Side-chain swaps in an antibody against a viroplasmin family protein

The target was a viroplasmin family protein from Vibrionaceae, possibly a single domain of it: MAKKKCAAHVVVQGHKPGVYTNFGDVKVQIDGYKGKVNWGCGSVVEAEQQYHAICAWRCSSPENKAEKLTLDKAKKIVASILG

The starting antibody Fv, numbered sequentially along each chain, was: VH: EVQLVESGGGLVQPGGSLRLSCAASGFTFSDYNMNWVRQAPGKGLEWVGEIRMEYADYTTHYAESVKGRFTISRDDSKNSLYLQMNSLKTEDTAVYYCARPTSVVHYFGGSYKPEDPWGQGTTVTVSS VL: DIVMTQTPLSLSVTPGQPASISCKSSQSLVSYSGTNRLNWVLQKPGQSPQRLIYEASNRDSGVPDRFSGSGSGTDFTLKISRVEAEDVGVYYCMQYRSLYTFGQGTKLEIK

Co-folded model of the target and the binder:
């Protein structure tokens, strides 16, 4: 993972998925969570856009809503929707 | 138990300088953004500025009223937040609070309830 | 620079009666995700400020259900359904959509 400046963090799979601006709050959501999927973004707006893309993808079908994602697949979904 | 404790307030002449400290405990300080907020006597709350966490490269932002005169810094190894105040004016007289800002939160299925602790404040008086 | 305007600036209420405080912002507080970046904060006499409501309508832990927040965009309201003596203090709205700004405060007193 390359170091980069992050203003916000997306939690796609965790105790309470969402967008967080304090990394301590992210740790609460991913500690002890099997199958966590999360990543940082350079801005709050970018994080919100990417999280919303995952939400839209999940709402497109019952199969998508239930699917456990890997980091790679989640990133591909975001790229496909925001592309 | 999350605690924030300010110190370093006092009496200073106009044009002078003062450095405030905020000691944090009960949480991983380096993972959180921090705010300074002040309250002049008999007046309302005024945001002074923020410093972001290490993950956000310690970026700072300031209210226009203090920009260029105040500098926020932090020492994560000491769990400490600082406010360096230079070129002080009588209108800078206030109680100064450190606070952990509200996280931006968006999630499914209900409210996430982050703690937003405030310290007890330290008093700065700028007077001749 | 988002300006927050509160009305009224002072409110005197008979115990058991409702109170309502208005907060208006100079710009929309709605984030990209559709949430309102607005908190309500109470400062009781001689105490540090404490958050009551976050994201316009969510009560913090330990805040009685007689407090409710509502509104969206630029117009927000804090209501207290039955004011009690412990509710005295100064109430502030605060935006966190772009940096941070407080309203002027509304002083709540018991008459």
């Amino acid at each position: 993972m390359a170091k980069k400046k992050c203003a916000a963090h997306v939690v796609v799979q965790g105790h309470k998925p969402g967008v967080y601006t304090n990394f301590g709050d992210v740790k609460v959501q991913i500690d002890g969570y099997k199958g966590k999927v999360n990543w940082g973004c350079g801005s709050v707006v970018e994080a919100e856009q990417q999280y919303h893309a995952i939400c839209a993808w999940r709402c497109s079908s019952p199969e998508n809503k239930a699917e456990k994602l890997t980091l790679d697949k989640a990133k591909k979904i975001v790229a496909s929707i925001l592309g | 138990e999350v605690q924030l404790v300010e110190s370093g307030g006092g009496l200073v002449q106009p044009g002078g300088s003062l450095r405030l400290s905020c000691a944090a405990s009960g949480f991983t300080f380096s993972d959180y953004n921090m705010n300074w907020v002040r309250q002049a006597p008999g007046k309302g709350l005024e945001w002074v500025g923020e410093i972001r966490m290490e993950y956000a490269d310690y970026t700072t932002h300031y209210a226009e009223s203090v920009k260029g005169r105040f500098t926020i810094s932090r020492d994560d190894s000491k769990n400490s937040l600082y406010l360096q105040m230079n070129s002080l004016k009588t209108e800078d007289t206030a109680v100064y609070y450190c606070a952990r800002p509200t996280s931006v939160v968006h999630y499914f299925g209900g409210s996430y309830k982050p703690e937003d602790p405030w310290g007890q404040g330290t008093t700065v008086t700028v007077s001749s | 620079d988002i300006v927050m305007t509160q009305t009224p600036l002072s409110l005197s209420v008979t115990p058991g009666q409702p109170a309502s405080i208005s907060c208006k912002s100079s710009q929309s507080l709605v984030s990209y995700s559709g949430t309102n970046r607005l908190n309500w904060v109470l400062q009781k006499p001689g105490q540090s400020p404490q958050r009551l409501i976050y994201e316009a309508s969510n009560r913090d832990s330990g805040v009685p259900d007689r407090f409710s927040g509502s509104g969206s965009g630029t117009d927000f309201t804090l209501k207290i359904s039955r004011v009690e003596a412990e509710d005295v203090g100064v109430y502030y709205c605060m935006q966190y959509r772009s940096l941070y700004t407080f309203g002027q405060g509304t002083k709540l007193e018991i008459k």

Every structure and outcome here reflects a computed picture of the interface rather than an experimental measurement.

The first mutant combined D to L at heavy position 57, P to A at heavy 101 and R to K at light 37, and was predicted to be severely damaging. Heavy D57 had rested against target K5, heavy P101 had grazed target N22, and light R37 had formed a salt bridge with target E48. The mutant could not be placed reliably, so no single swap could be blamed.

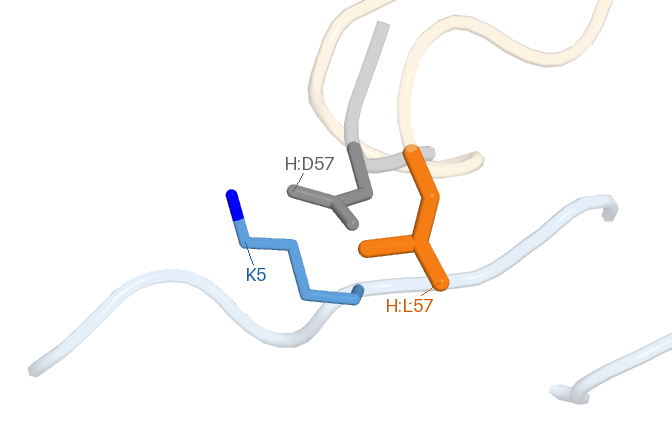
D to L at heavy 57 near target K5, with the old side chain gray, the new one orange and the target blue. Throughout, dashed lines are the polar contacts of just the one model drawn; only those that persist from model to model count as bonds in the text.

Swapping S to Y at heavy position 103 and R to Y at light 37 improved predicted binding. Heavy S103 had hydrogen-bonded to target D25 and the T21 backbone, whereas tyrosine lay against target T21 and V44. Light Y37 replaced the salt bridge to target E48 with a hydrogen bond, while light S31 and S33 lost their bonds to it. Heavy V105 gained contact with target E48, and heavy H106 bonded to the target P17 backbone. Added packing may have outweighed the lost polar contacts. This mutant became the parent, the basis for further swaps.

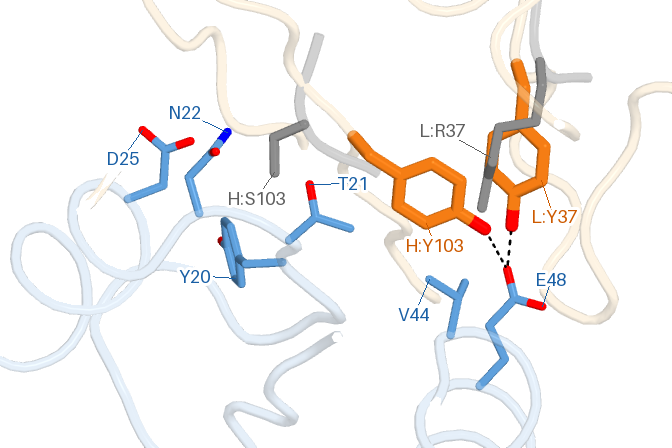
S to Y at heavy 103 and R to Y at light 37, with target T21, D25, V44 and E48.

Y to L at heavy position 32 with H to Y at heavy 106 was predicted to be strongly deleterious. In the parent, heavy Y32 met target N22 and G24, and heavy H106 bonded to the target P17 backbone. Disturbing either could have mattered, but no dependable complex emerged.

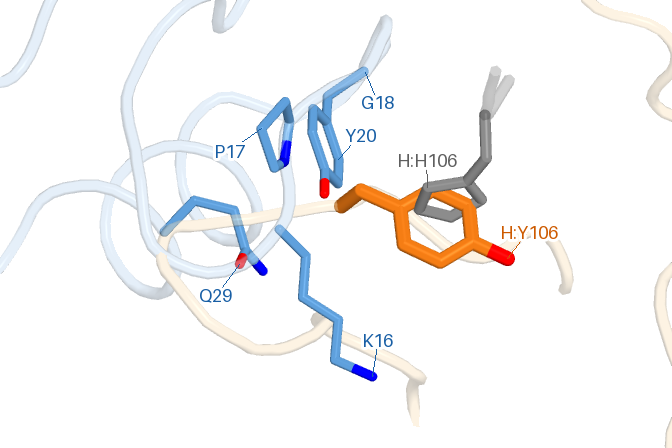
H to Y at heavy 106, overlaid on the parent's pose near target K16, P17 and Y20.

Predicted binding fell sharply with A to W at heavy position 56 and R to N at light 97. Heavy A56 had only brushed target K5 and C6, and light R97 had no consistent partner. Tryptophan may have been too bulky, though the mutant's placement was too uncertain to tell.

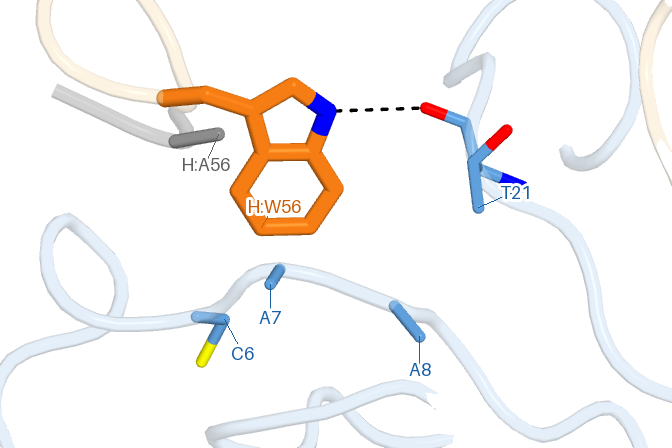
A to W at heavy 56, with target C6, A7, A8 and T21.

Changing D to L at heavy position 31 and Y to V at heavy 32 was predicted to be highly damaging. Heavy D31 had made backbone hydrogen bonds with target F23 and G24 and a salt bridge with K27. Leucine could not supply that charge, and valine removed the ring beside target N22 and G24. Either loss might explain why no credible binding mode appeared.

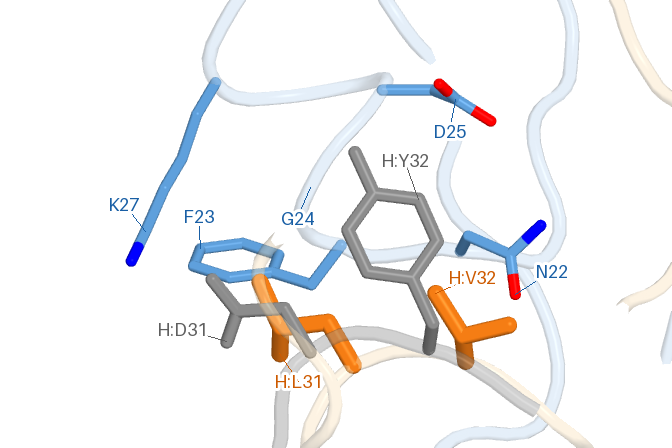
D to L at heavy 31 and Y to V at heavy 32, overlaid on the parent's pose near target N22, F23, G24 and K27.

A lone swap of V to A at heavy position 104 reduced predicted binding. Alanine still touched target Y20, and light R97 gained a salt bridge to target E48, but heavy V105 and H106 lost their respective contacts with target E48 and P17. The branched valine may have helped hold the loop in place.

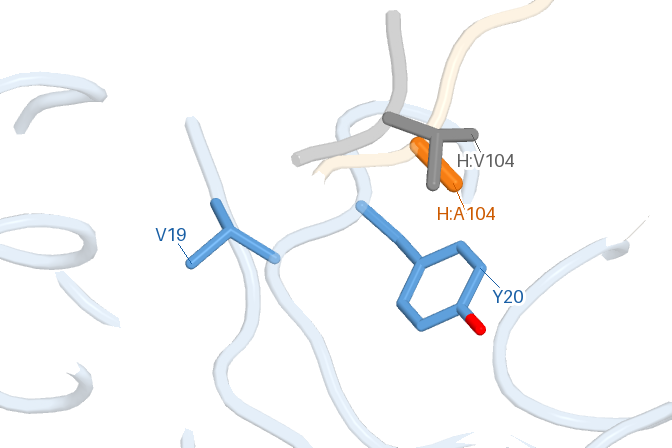
V to A at heavy 104, with target V19 and Y20.

With Y to M at heavy position 32 and Y to F at heavy 103, predicted binding was greatly reduced. The swaps removed the ring beside target N22 and G24 and the hydroxyl from the ring against target T21 and V44. No reliable structure resulted. Heavy Y32 looked sensitive, although it was never changed alone.

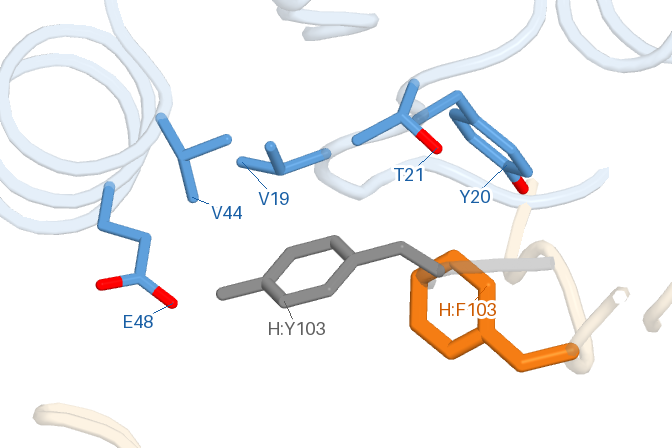
Y to F at heavy 103, overlaid on the parent's pose near target T21, V44 and E48.

Y to H at heavy position 55 was predicted to be neutral. Histidine kept the backbone hydrogen bond with target C6 and the contact with F23, suggesting that tyrosine's additional packing against target C6 and H9 was dispensable. The parent was retained.

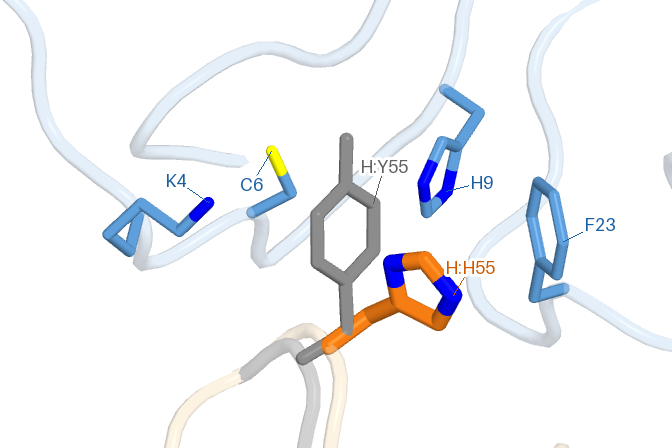
Y to H at heavy 55, with target C6, H9 and F23.

The swap of A to I at heavy position 56 was predicted to be severely deleterious. Alanine had made only glancing contact with target K5 and C6, yet replacing it left no trustworthy complex. Together with the tryptophan mutant, this suggested little room for a large side chain.

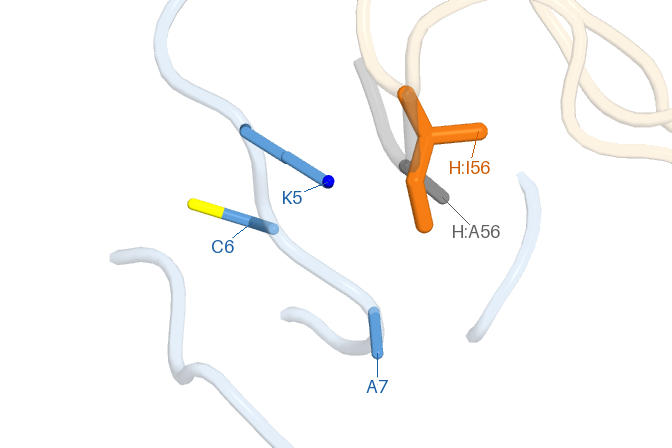
A to I at heavy 56, with target K5, C6 and A7.

Combining D to T at heavy position 31, Y to I at heavy 55 and Y to S at light 32 greatly reduced predicted binding. These swaps removed the charge facing target K27, the ring against target H9 and F23, and the ring against target H52. Their effects could not be separated, and the binding geometry was uncertain.

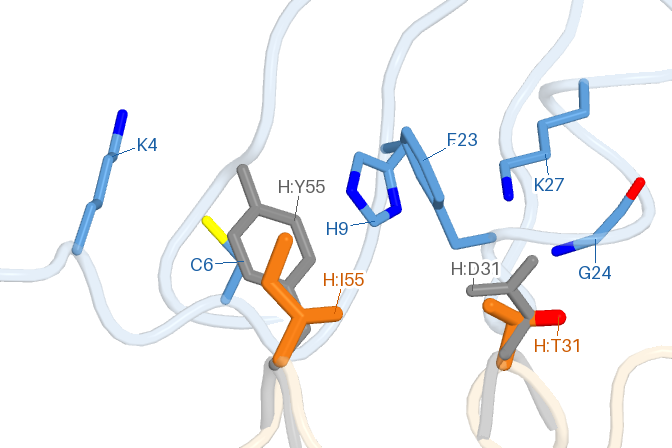
Y to I at heavy 55 and D to T at heavy 31, overlaid on the parent's pose near target H9, F23 and K27.

Y to F at heavy position 55 with Y to M at heavy 107 was predicted to be deleterious. Phenylalanine kept the backbone bond to target C6 and still met H9 and F23. Heavy Y107 had lain across target Y51, H52 and C55, whereas methionine scarcely reached Y51. Losing that coverage of the helix seemed the likelier cause.

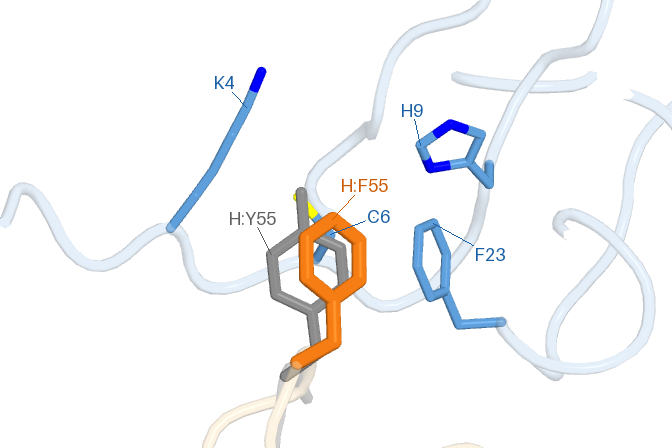
Y to F at heavy 55, with target C6, H9 and F23.

P to F at heavy position 101 was predicted to be beneficial. Both residues bonded to target N22 through their backbone, and heavy V105 lost its packing against target V19, so the contacts did not explain the gain. The swap was carried into the new parent.

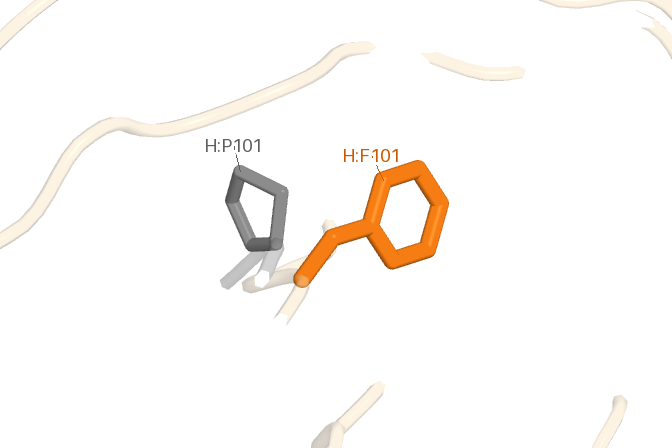
P to F at heavy 101, with no target residue close enough to draw.

M to D at heavy position 53, Y to H at heavy 55 and K to A at heavy 113 were together predicted to be advantageous. Heavy M53 had leaned on target N22 and F23; aspartate instead hydrogen-bonded to the F23 backbone, and heavy R52 gained a bond to the target A7 backbone. Heavy H55 kept the bond to target C6 and lay against H9 and F23, without tyrosine's hydrogen bond to H9. Heavy 113 had no stable contact before or after. The new bonds to the target backbone may have helped, and this mutant became the parent.

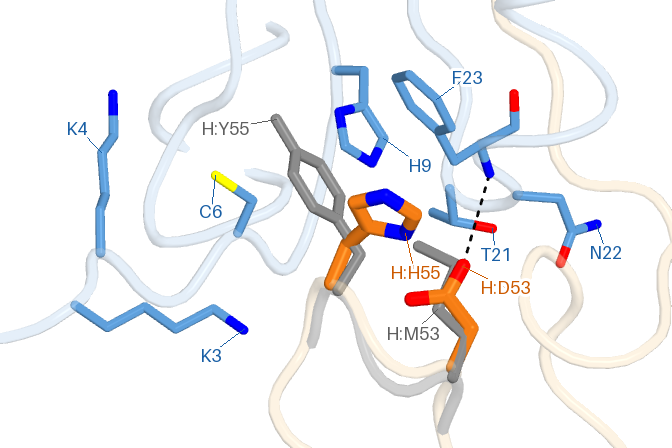
Y to H at heavy 55 and M to D at heavy 53, with target C6, H9, N22 and F23.

F to G at heavy position 101 reduced predicted binding. The backbone bond to target N22 survived, but heavy Y103 lost its bond to target E48, and heavy H106 let go of target K16 and P17. New contacts from heavy F108, S111 and P114 apparently did not compensate. Removing the ring may have let the loop rearrange.

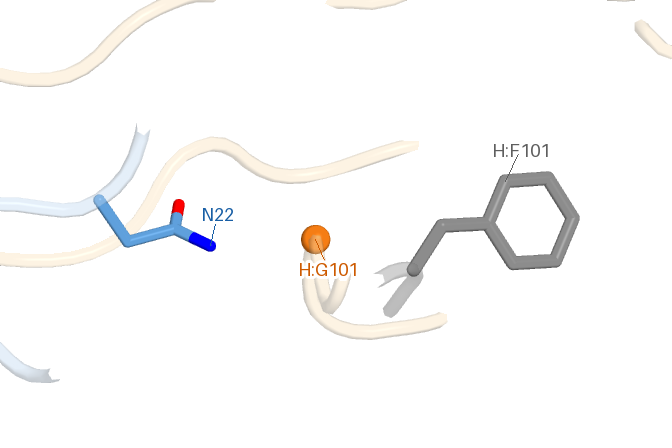
F to G at heavy 101, with target N22.

Y to L at heavy position 103 with Y to H at heavy 107 left predicted binding essentially unchanged. Leucine lost the bond to target E48 but still covered T21 and V44, while histidine stayed against target Y51 and C55 and bonded to Y51 through its backbone. Light Y32 gained contact with target E48, and heavy D53 lost its bond to target F23. The preserved packing may have sufficed, and the parent stayed in place.

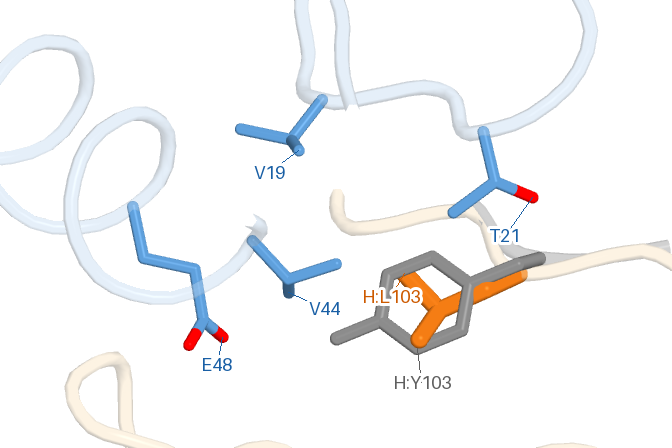
Y to L at heavy 103, with target T21, V44 and E48.

D to M at heavy position 53, F to G at heavy 101 and Y to S at heavy 103 were predicted to be strongly damaging. They removed the side chains that bonded to target F23 and covered target T21 and V44, and no convincing complex remained. The drop exceeded that for glycine alone, suggesting that one or both reversions added to it.

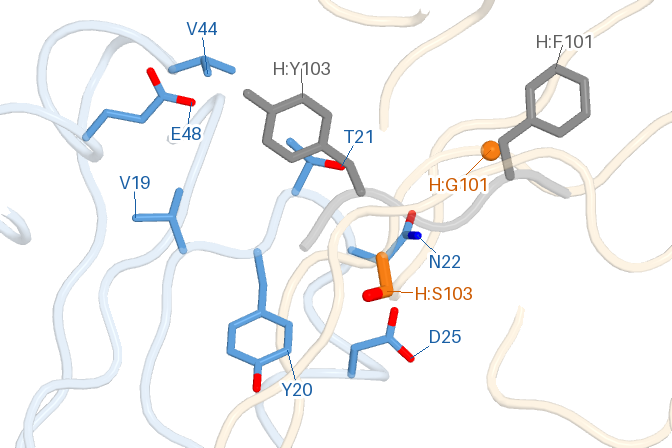
Y to S at heavy 103 and F to G at heavy 101, overlaid on the parent's pose near target T21, N22, V44 and E48.

The best design carried heavy D53, H55, F101, Y103 and A113 with light Y37, and its predicted binding was greatly improved over the start, with a confidently modelled interface: VH: EVQLVESGGGLVQPGGSLRLSCAASGFTFSDYNMNWVRQAPGKGLEWVGEIRDEHADYTTHYAESVKGRFTISRDDSKNSLYLQMNSLKTEDTAVYYCARFTYVVHYFGGSYAPEDPWGQGTTVTVSS VL: DIVMTQTPLSLSVTPGQPASISCKSSQSLVSYSGTNYLNWVLQKPGQSPQRLIYEASNRDSGVPDRFSGSGSGTDFTLKISRVEAEDVGVYYCMQYRSLYTFGQGTKLEIK

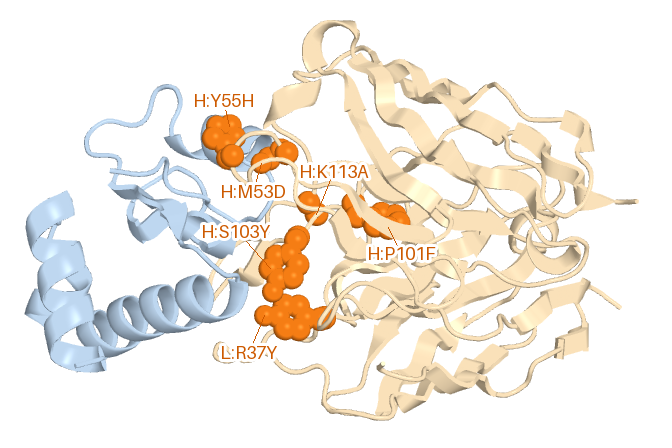
The final complex, with the target pale blue, the antibody pale orange and the changed side chains as orange spheres.

Overall, the predictions favored a heavy chain that hydrogen-bonded along the target backbone: R52 and H55 at target A7 and C6, V105 and H106 at target V19 and P17, and D31, N33, D53 and Y103 along target T21 to G24. Around these, the favored design placed an acid at heavy 31 opposite target K27, tyrosines at heavy 32 and 112 by target D25, and a hydrogen-bond donor at light 37 by target E48. Packing favored a ring at heavy 55 against target F23, tyrosine or leucine at heavy 103 against target T21 and V44, and a ring at heavy 107 against target Y51 and C55.

Single swaps supported phenylalanine at heavy 101, valine at heavy 104 and alanine at heavy 56. The predictions argued against enlarging heavy 56 or shrinking heavy 101 and 104. Replacing heavy D31, Y32 or H106 also looked risky, though that evidence came only from combined swaps.